# Fitting a minibinder to a Rhizobium ATPase

The binder covers a mixed surface on its target, an ATPase from Rhizobium. A target helix presents Phe131 between charged Glu127 and Lys134. Nearby strands supply hydrophobic Trp67, Leu75 and Phe96, bordered by loops carrying Phe46, Met69 and Gln72.

Target sequence: MSKTDLEVSLPSDREISMARSFDAPREMIFKAYTTPELLKRWLVPFDSELGVCEIDLRVDGKLRLVWRMEGQPDLGLTSIFKEIVPPERLVATEIFDGGAESLSTLTFEERGGRTVMTNTIFYDSRETRDFVLKTGMSAGVSDAYDKLETLLATMPAA

Starting binder, 64 residues in three helices: SSKEEELKEVLRELRRLLRRMKRRKGATRTDRAMLAAARFFMFLYRGGSALKEMAKVIEEVEKE

Predicted starting complex, target first:
């Protein structure tokens, strides 16, 4: 048995792909990802919280997130949506404050009554990609996805 | 690897990065991306000591 459900893979020299299966239809997961009131409940790794969570869900629309955690400076992220195909696909740029652009491709694929959510991130360089792997980013993603799983269990079936 | 080994590696890479930025008198796109990733790691590491270690590394490179 796996210690985590999160699968991490390296499709190319500049990419990290993270996939996880959820017991929910993809429309429900897509809604949890694109509704600010829901996103605030799950995309909060460990003891962080979102002080800002704004979503303009349209092509060229902005997603703005600001995380807060006691004893830490705020962490901000801005994304611009490039492709929106509900309920199966979101493509957006991602720029952490002060950083550089990466590209997130998020897909939701139903398989046997469950949904596999895959986020593939394309970095500006191999050096950045390799460094992100060393940071253990997957632990924060895994913690947030555990919260998403808990949230989905409380939501009414579509 | 342990969380302590991960922190040491991040700090080592940060020092290397800061030195090359100082030599270059600026930050490339990759430099900025790596600084943001380091800050993200410190945020998720959840240790005030990690931020203090990061500050020490920054100060050390500035004095050189």
């Amino acid at each position: 048995m796996s210690k985590t459900d999160l699968e991490v893979s390296l499709p190319s020299d500049r990419e990290i792909s993270m996939a996880r299966s959820f017991d929910a239809p993809r429309e429900m997961i897509f809604k949890a990802y694109t509704t600010p009131e829901l996103l605030k409940r799950w995309l909060v790794p460990f003891d962080s919280e979102l002080g800002v969570c704004e979503i303009d869900l349209r092509v060229d629309g902005k997603l703005r997130l600001v995380w807060r955690m006691e004893g830490q400076p705020d962490l901000g992220l801005t994304s611009i949506f490039k492709e929106i195909v509900p309920p199966e696909r979101l493509v957006a740029t991602e720029i952490f404050d002060g950083g550089a652009e990466s590209l997130s491709t998020l897909t939701f694929e139903e398989r046997g009554g469950r949904t596999v959510m895959t986020n593939t991130i394309f970095y500006d360089s191999r050096e950045t990609r390799d460094f992100v792997l060393k940071t253990g980013m997957s632990a924060g993603v895994s913690d947030a996805y555990d919260k998403l799983e808990t949230l989905l269990a409380t939501m009414p079936a579509a | 690897s342990s969380k302590e080994e991960e922190l040491k590696e991040v700090l080592r890479e940060l020092r290397r990065l800061l030195r090359r930025m100082k030599r270059r008198k600026g930050a490339t796109r990759t430099d900025r991306a790596m600084l943001a990733a380091a800050r993200f790691f410190m945020f998720l590491y959840r240790g005030g000591s990690a931020l203090k270690e990061m500050a020490k590394v920054i100060e050390e490179v500035e004095k050189e």

All structures here, and all verdicts on whether binding rises, falls or holds, come from computation rather than measurement. Each candidate adds mutations to the template, the best design so far. Mutations always refer to the binder.

## The flanks and the central helix

Q: What does Glu6Arg/Glu13Asp/Ser49Glu do? Binder Glu13 lies against target Phe131 and forms a salt bridge with Lys134, while Glu6 and Ser49 have no steady contact.

A: It is predicted to be advantageous and becomes the template. Arg6 reaches target Lys134, Thr135 and Gly136, Asp13 keeps the old contacts, and Glu49 stays unengaged. Binder Glu9 loses its salt bridge to Lys134. Arginine's reach may help, but no mutation is isolated.

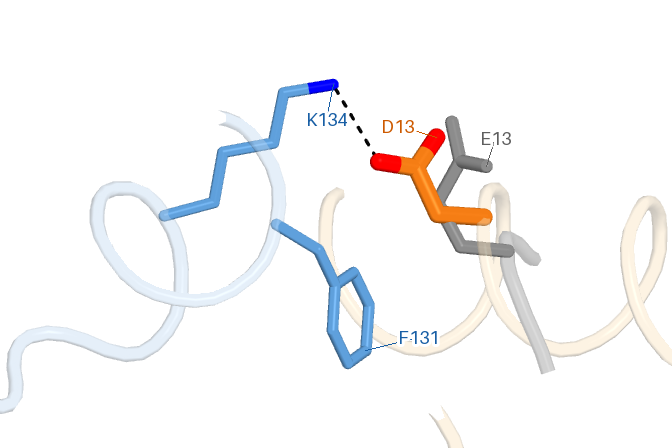
Glu13Asp beside target Phe131 and Lys134, with the old side chain gray, the new one orange and target residues blue. Each close-up shows one of several predicted models, with close polar atoms joined by dashes; the text goes by what most predictions agree on, which may be fewer bonds.

Q: How does Ala37Trp/Phe43Leu/Arg46Leu fare? Ala37 rests on target Phe131, Arg46 on target Phe46 and Met69, and Phe43 spans target Ser48, Trp67, Arg68, Met69, Gln72 and Leu75.

A: It scores far below the template. Trp37 finds target Phe96, Tyr123 and Val132, but Leu43 retains only Met69 and Leu75, and Leu46 disengages. Any of these changes could contribute.

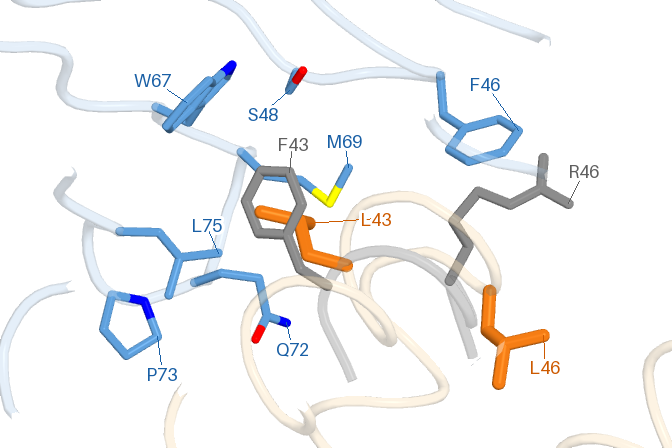
Phe43Leu and Arg46Leu near target Phe46, Trp67, Met69 and Leu75.

Q: Does Tyr45Gln matter, at a loop position with no steady target contact?

A: It brings a predicted gain and is carried forward. Gln45 only brushes target Met69 and Gln72, and some contacts elsewhere lapse, so the contacts do not explain the result.

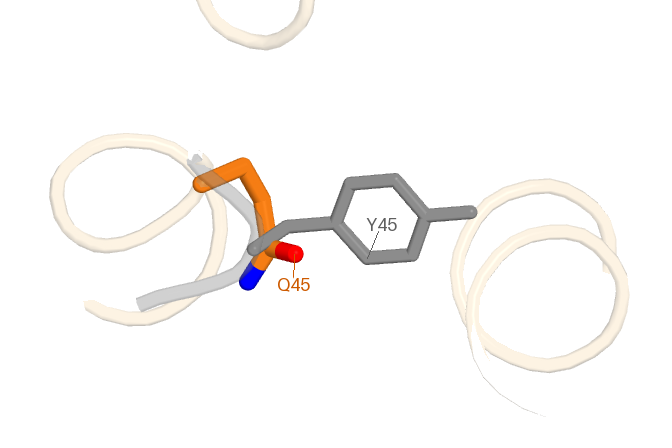
Tyr45Gln, with no target residue close enough to draw.

## The target strands and Gly99

Q: Ala36, in the central helix, just grazes target Phe96 and Gly99. What follows from Ala36Leu?

A: A large predicted loss. No reliable bound arrangement emerges, perhaps because leucine needs more room than this spot offers.

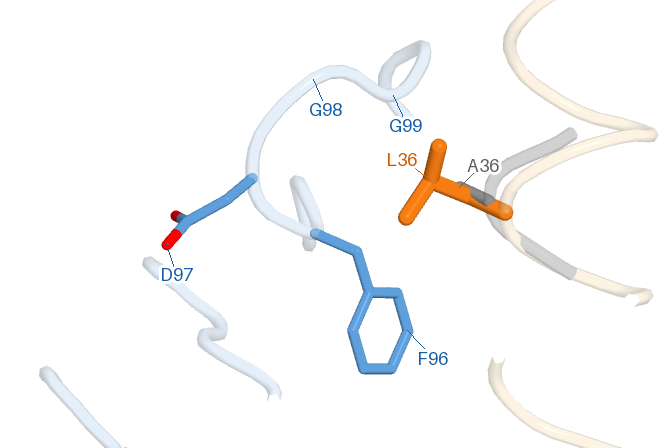
Ala36Leu beside target Phe96, Asp97, Gly98 and Gly99.

Q: What about Ala36Tyr, replacing the same lightly touching alanine with a ring?

A: This is computed to be strongly unfavorable too. Tyr36 contacts target Leu75, Phe96, Asp97 and Gly99, while binder Phe43 leaves target Ser48. Both results suggest that bulk here disturbs the helix's seating, even when it adds contacts.

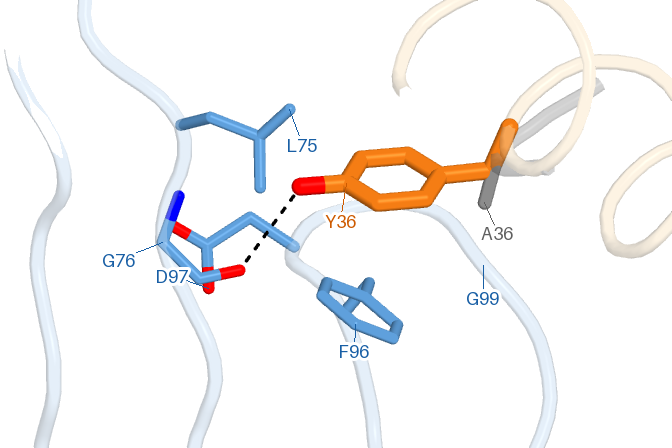
Ala36Tyr near target Leu75, Phe96, Asp97 and Gly99.

## Across the face and out to its rim

Q: Glu9 now only skims target Lys134. What is the effect of Glu9Val?

A: It is predicted to be neutral, and the template stays. Val9 skims the same lysine, suggesting that the charge contributes little here.

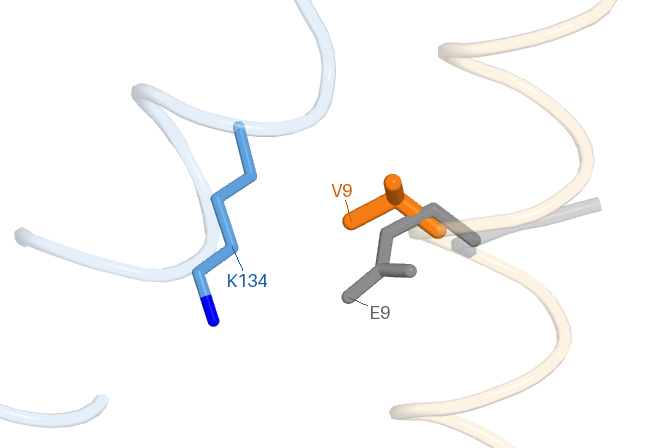
Glu9Val beside target Lys134.

Q: How does Arg20Phe/Phe40Trp/Arg46Met compare? Arg20 and Arg46 form salt bridges with target Glu127 and Asp47 respectively, and Phe40 sits on target Leu75 and Phe96.

A: It is predicted to be severely damaging, and its placement on the target is uncertain. Removing charge partners and enlarging a packed ring are both plausible causes.

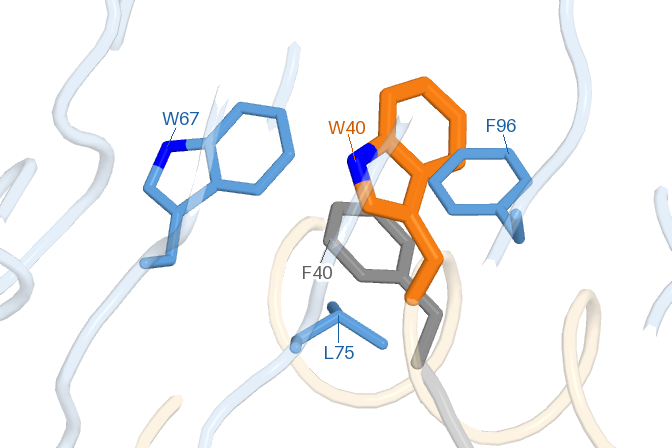
Phe40Trp beside target Trp67, Leu75 and Phe96.

Q: Loop residue Gly48 lightly touches target Gly71 and Gln72. What happens with Gly48Thr?

A: It is predicted to be tolerated, without displacing the template. Thr48 grazes Gly71, binder Val10 gains contact with target Phe131, and binder Arg46 loses its salt bridge. This edge apparently has room for a small side chain.

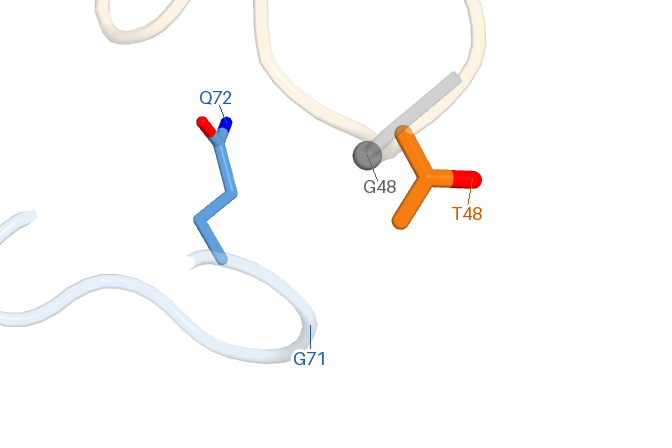
Gly48Thr near target Gly71 and Gln72.

Q: What comes of Arg6Asn/Arg29Phe/Ala33Met? Arg6 hydrogen-bonds to the backbone of target Lys134, Arg29 lies on target Ala100 and Asp124, and Ala33 meets target Thr128.

A: The candidate scores far below the template and yields no dependable model of the complex. Lost polar reach or crowding near Thr128 could be responsible.

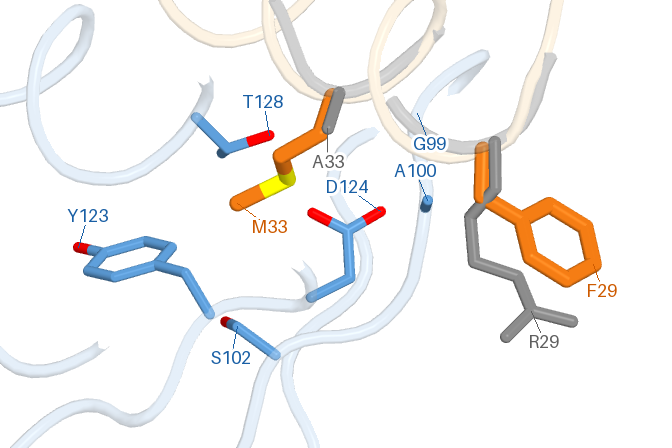
Ala33Met and Arg29Phe near target Ala100, Asp124 and Thr128.

## Around target Trp67 and Gln72

Q: What does Phe43Leu do alone? Phe43 nestles among target Ser48, Trp67, Arg68, Met69 and Leu75, and makes a backbone hydrogen bond to Gln72.

A: It is predicted to be highly deleterious, with no trustworthy bound position. Leucine is also hydrophobic, so the ring's size and flat shape probably matter. This mutation could suffice to explain the earlier loss with Ala37Trp/Phe43Leu/Arg46Leu.

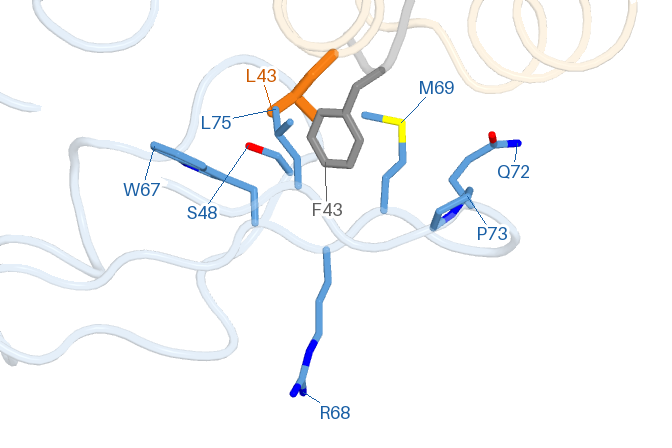
Phe43Leu among target Ser48, Trp67, Met69, Gln72 and Leu75.

Q: Leu51, on the third helix, leans against target Gln72. How does Leu51Asn fare?

A: It is predicted to be beneficial and joins the template. Asn51 hydrogen-bonds to Gln72. One amide can donate to or accept from another, which likely suits this polar partner better than leucine's hydrocarbon.

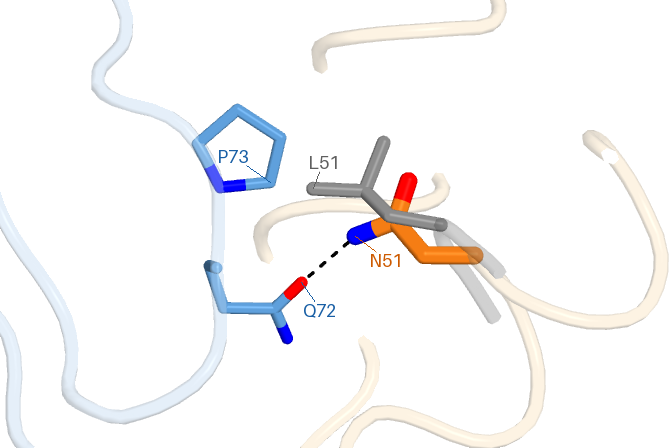
Leu51Asn beside target Gln72 and Pro73.

Q: What about Phe41Tyr/Phe43Leu/Asn51Arg? Phe41 rests on target Thr135, Phe43 fills the site beside target Trp67, and Asn51 bonds to target Gln72.

A: The predicted loss is large. Tyr41 keeps Thr135 and Arg51 gains a salt bridge with target Asp47, but the hydrogen bonds from binder positions 43, 45 and 51 to Gln72 disappear. Phe43Leu is a likely contributor, given its solo result.

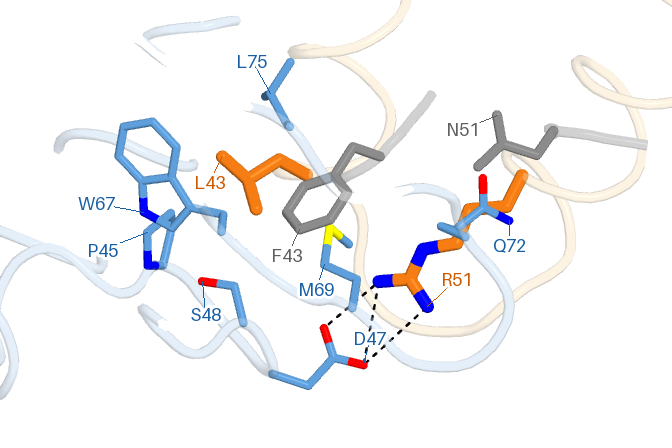
Phe43Leu and Asn51Arg near target Asp47, Trp67, Met69 and Gln72.

Q: Phe40 covers target Leu75 and Phe96, while Lys3 and Ala55 have no steady contact. What does Lys3Asp/Phe40Thr/Ala55Leu do?

A: It is computed to be very unfavorable. Thr40 keeps only Leu75, Asp3 and Leu55 remain unengaged, and binder Arg6 and Phe43 lose hydrogen bonds. Threonine may be too small for this hydrophobic patch, though the other mutations could matter.

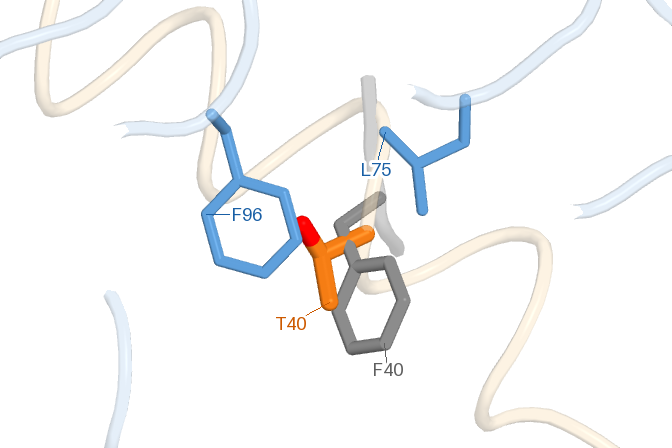
Phe40Thr beside target Leu75 and Phe96.

Q: How does Phe40Thr/Phe43Leu/Asn51Arg compare? It replaces both rings lying on target Leu75, along with the amide bonded to target Gln72.

A: It scores far below the template. Thr40 scarcely reaches target Leu75 and Phe96, Leu43 holds only Trp67, Met69 and Leu75, and Arg51 grazes Gln72. Thinner packing and lost hydrogen bonds probably both contribute.

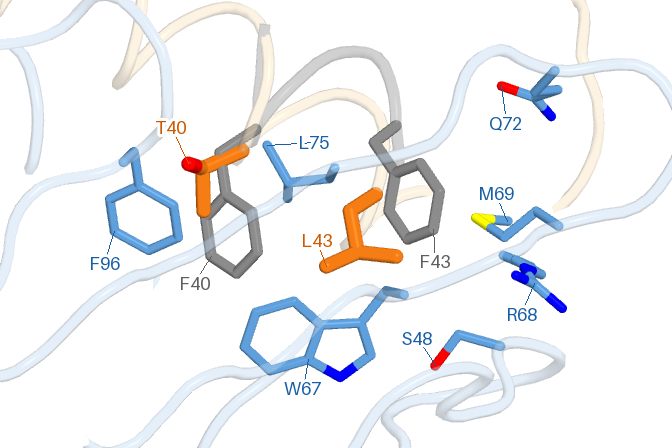
Phe43Leu and Phe40Thr near target Trp67, Met69, Leu75 and Phe96.

Q: What happens with Asn51Arg alone, changing that hydrogen-bonding partner of target Gln72?

A: It is predicted to be damaging, though less so than the combinations containing it. Arg51 lies against Gln72 without bonding to it, and a backbone bond to Gln72 shifts from binder Phe43 to Met42. As with leucine, contact alone seems worth less than asparagine's hydrogen bond.

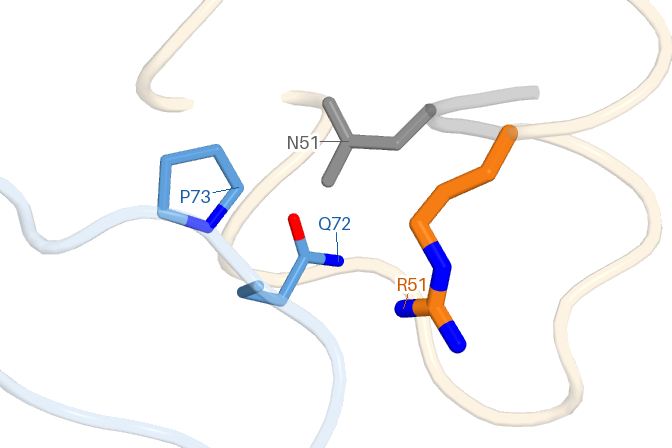
Asn51Arg beside target Gln72 and Pro73.

## The ends of the central helix

Q: Leu44 sits against target Pro45 and Phe46. What is the effect of Leu44Phe?

A: It is predicted to be strongly deleterious. Phe44 keeps those contacts and adds target Trp67 and Leu75, but binder Phe43 and Gln45 lose their backbone bonds to target Gln72. The ring may push its neighbors out of position.

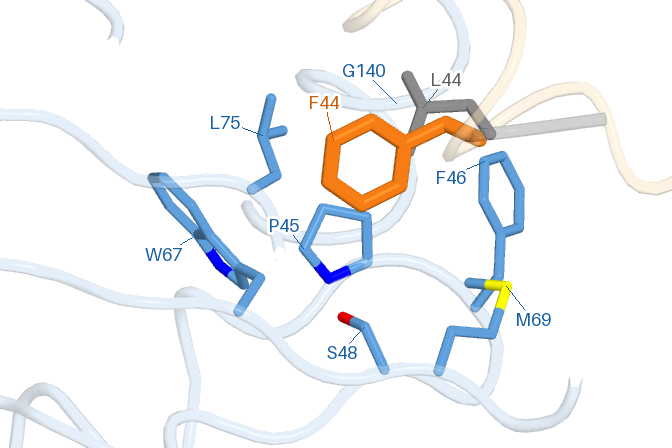
Leu44Phe among target Pro45, Phe46, Trp67 and Leu75.

Q: Arg29 lies along target Ala100 and Asp124. What does Arg29Lys do?

A: It scores about level with the template and is not retained. Lys29 keeps Ala100 but leaves Asp124, suggesting that this contact is dispensable.

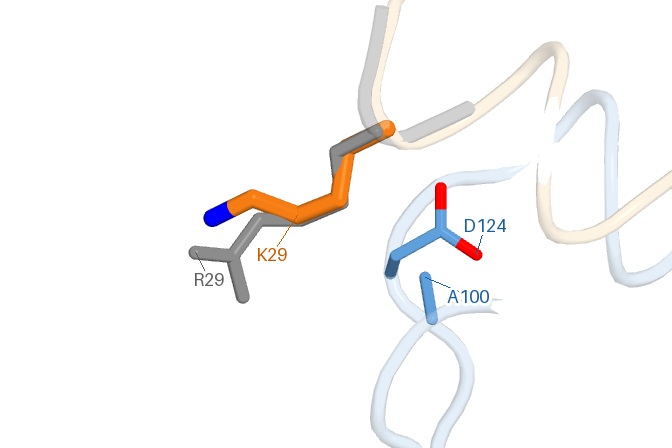
Arg29Lys near target Ala100 and Asp124.

## The whole interface

The best design carries Glu6Arg/Glu13Asp/Tyr45Gln/Ser49Glu/Leu51Asn. It scores far above the starting binder, and its interface is predicted with confidence.

Final sequence: SSKEERLKEVLRDLRRLLRRMKRRKGATRTDRAMLAAARFFMFLQRGGEANKEMAKVIEEVEKE

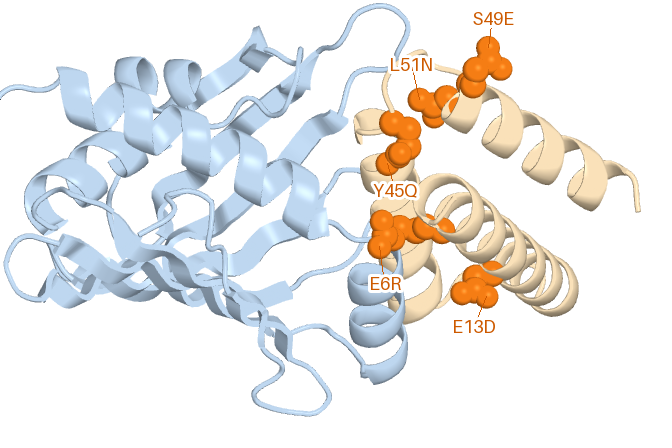
The final complex, with the target pale blue, the binder pale orange and side chains that differ from the start as orange spheres.

The predictions favor a closely fitted hydrophobic center with polar edges. The clearest preferences in the binder are Phe43 against target Trp67, Met69 and Leu75, leucine at 44, a small alanine at 36, and Asn51 bonded to target Gln72. Glutamine is preferred to tyrosine at 45. Phe40 over target Leu75 and Phe96 also looks valuable, although it was only changed in combinations.

Along the target helix, the model places binder Met34, Ala37 and Ala38 on Phe131, and binder Val10 and Phe41 on Thr135. Binder Arg6 and Asp13 engage target Lys134, Arg20 pairs with Glu127, and Thr30 bonds to Asp124 and Ser125. None of these binder positions was tested alone.

Positions 9, 29 and 48 tolerate the substitutions tried. The predictions argue against added bulk at 36 or 44, leucine at 43 and arginine at 51: extra contacts are no assurance of a better fit.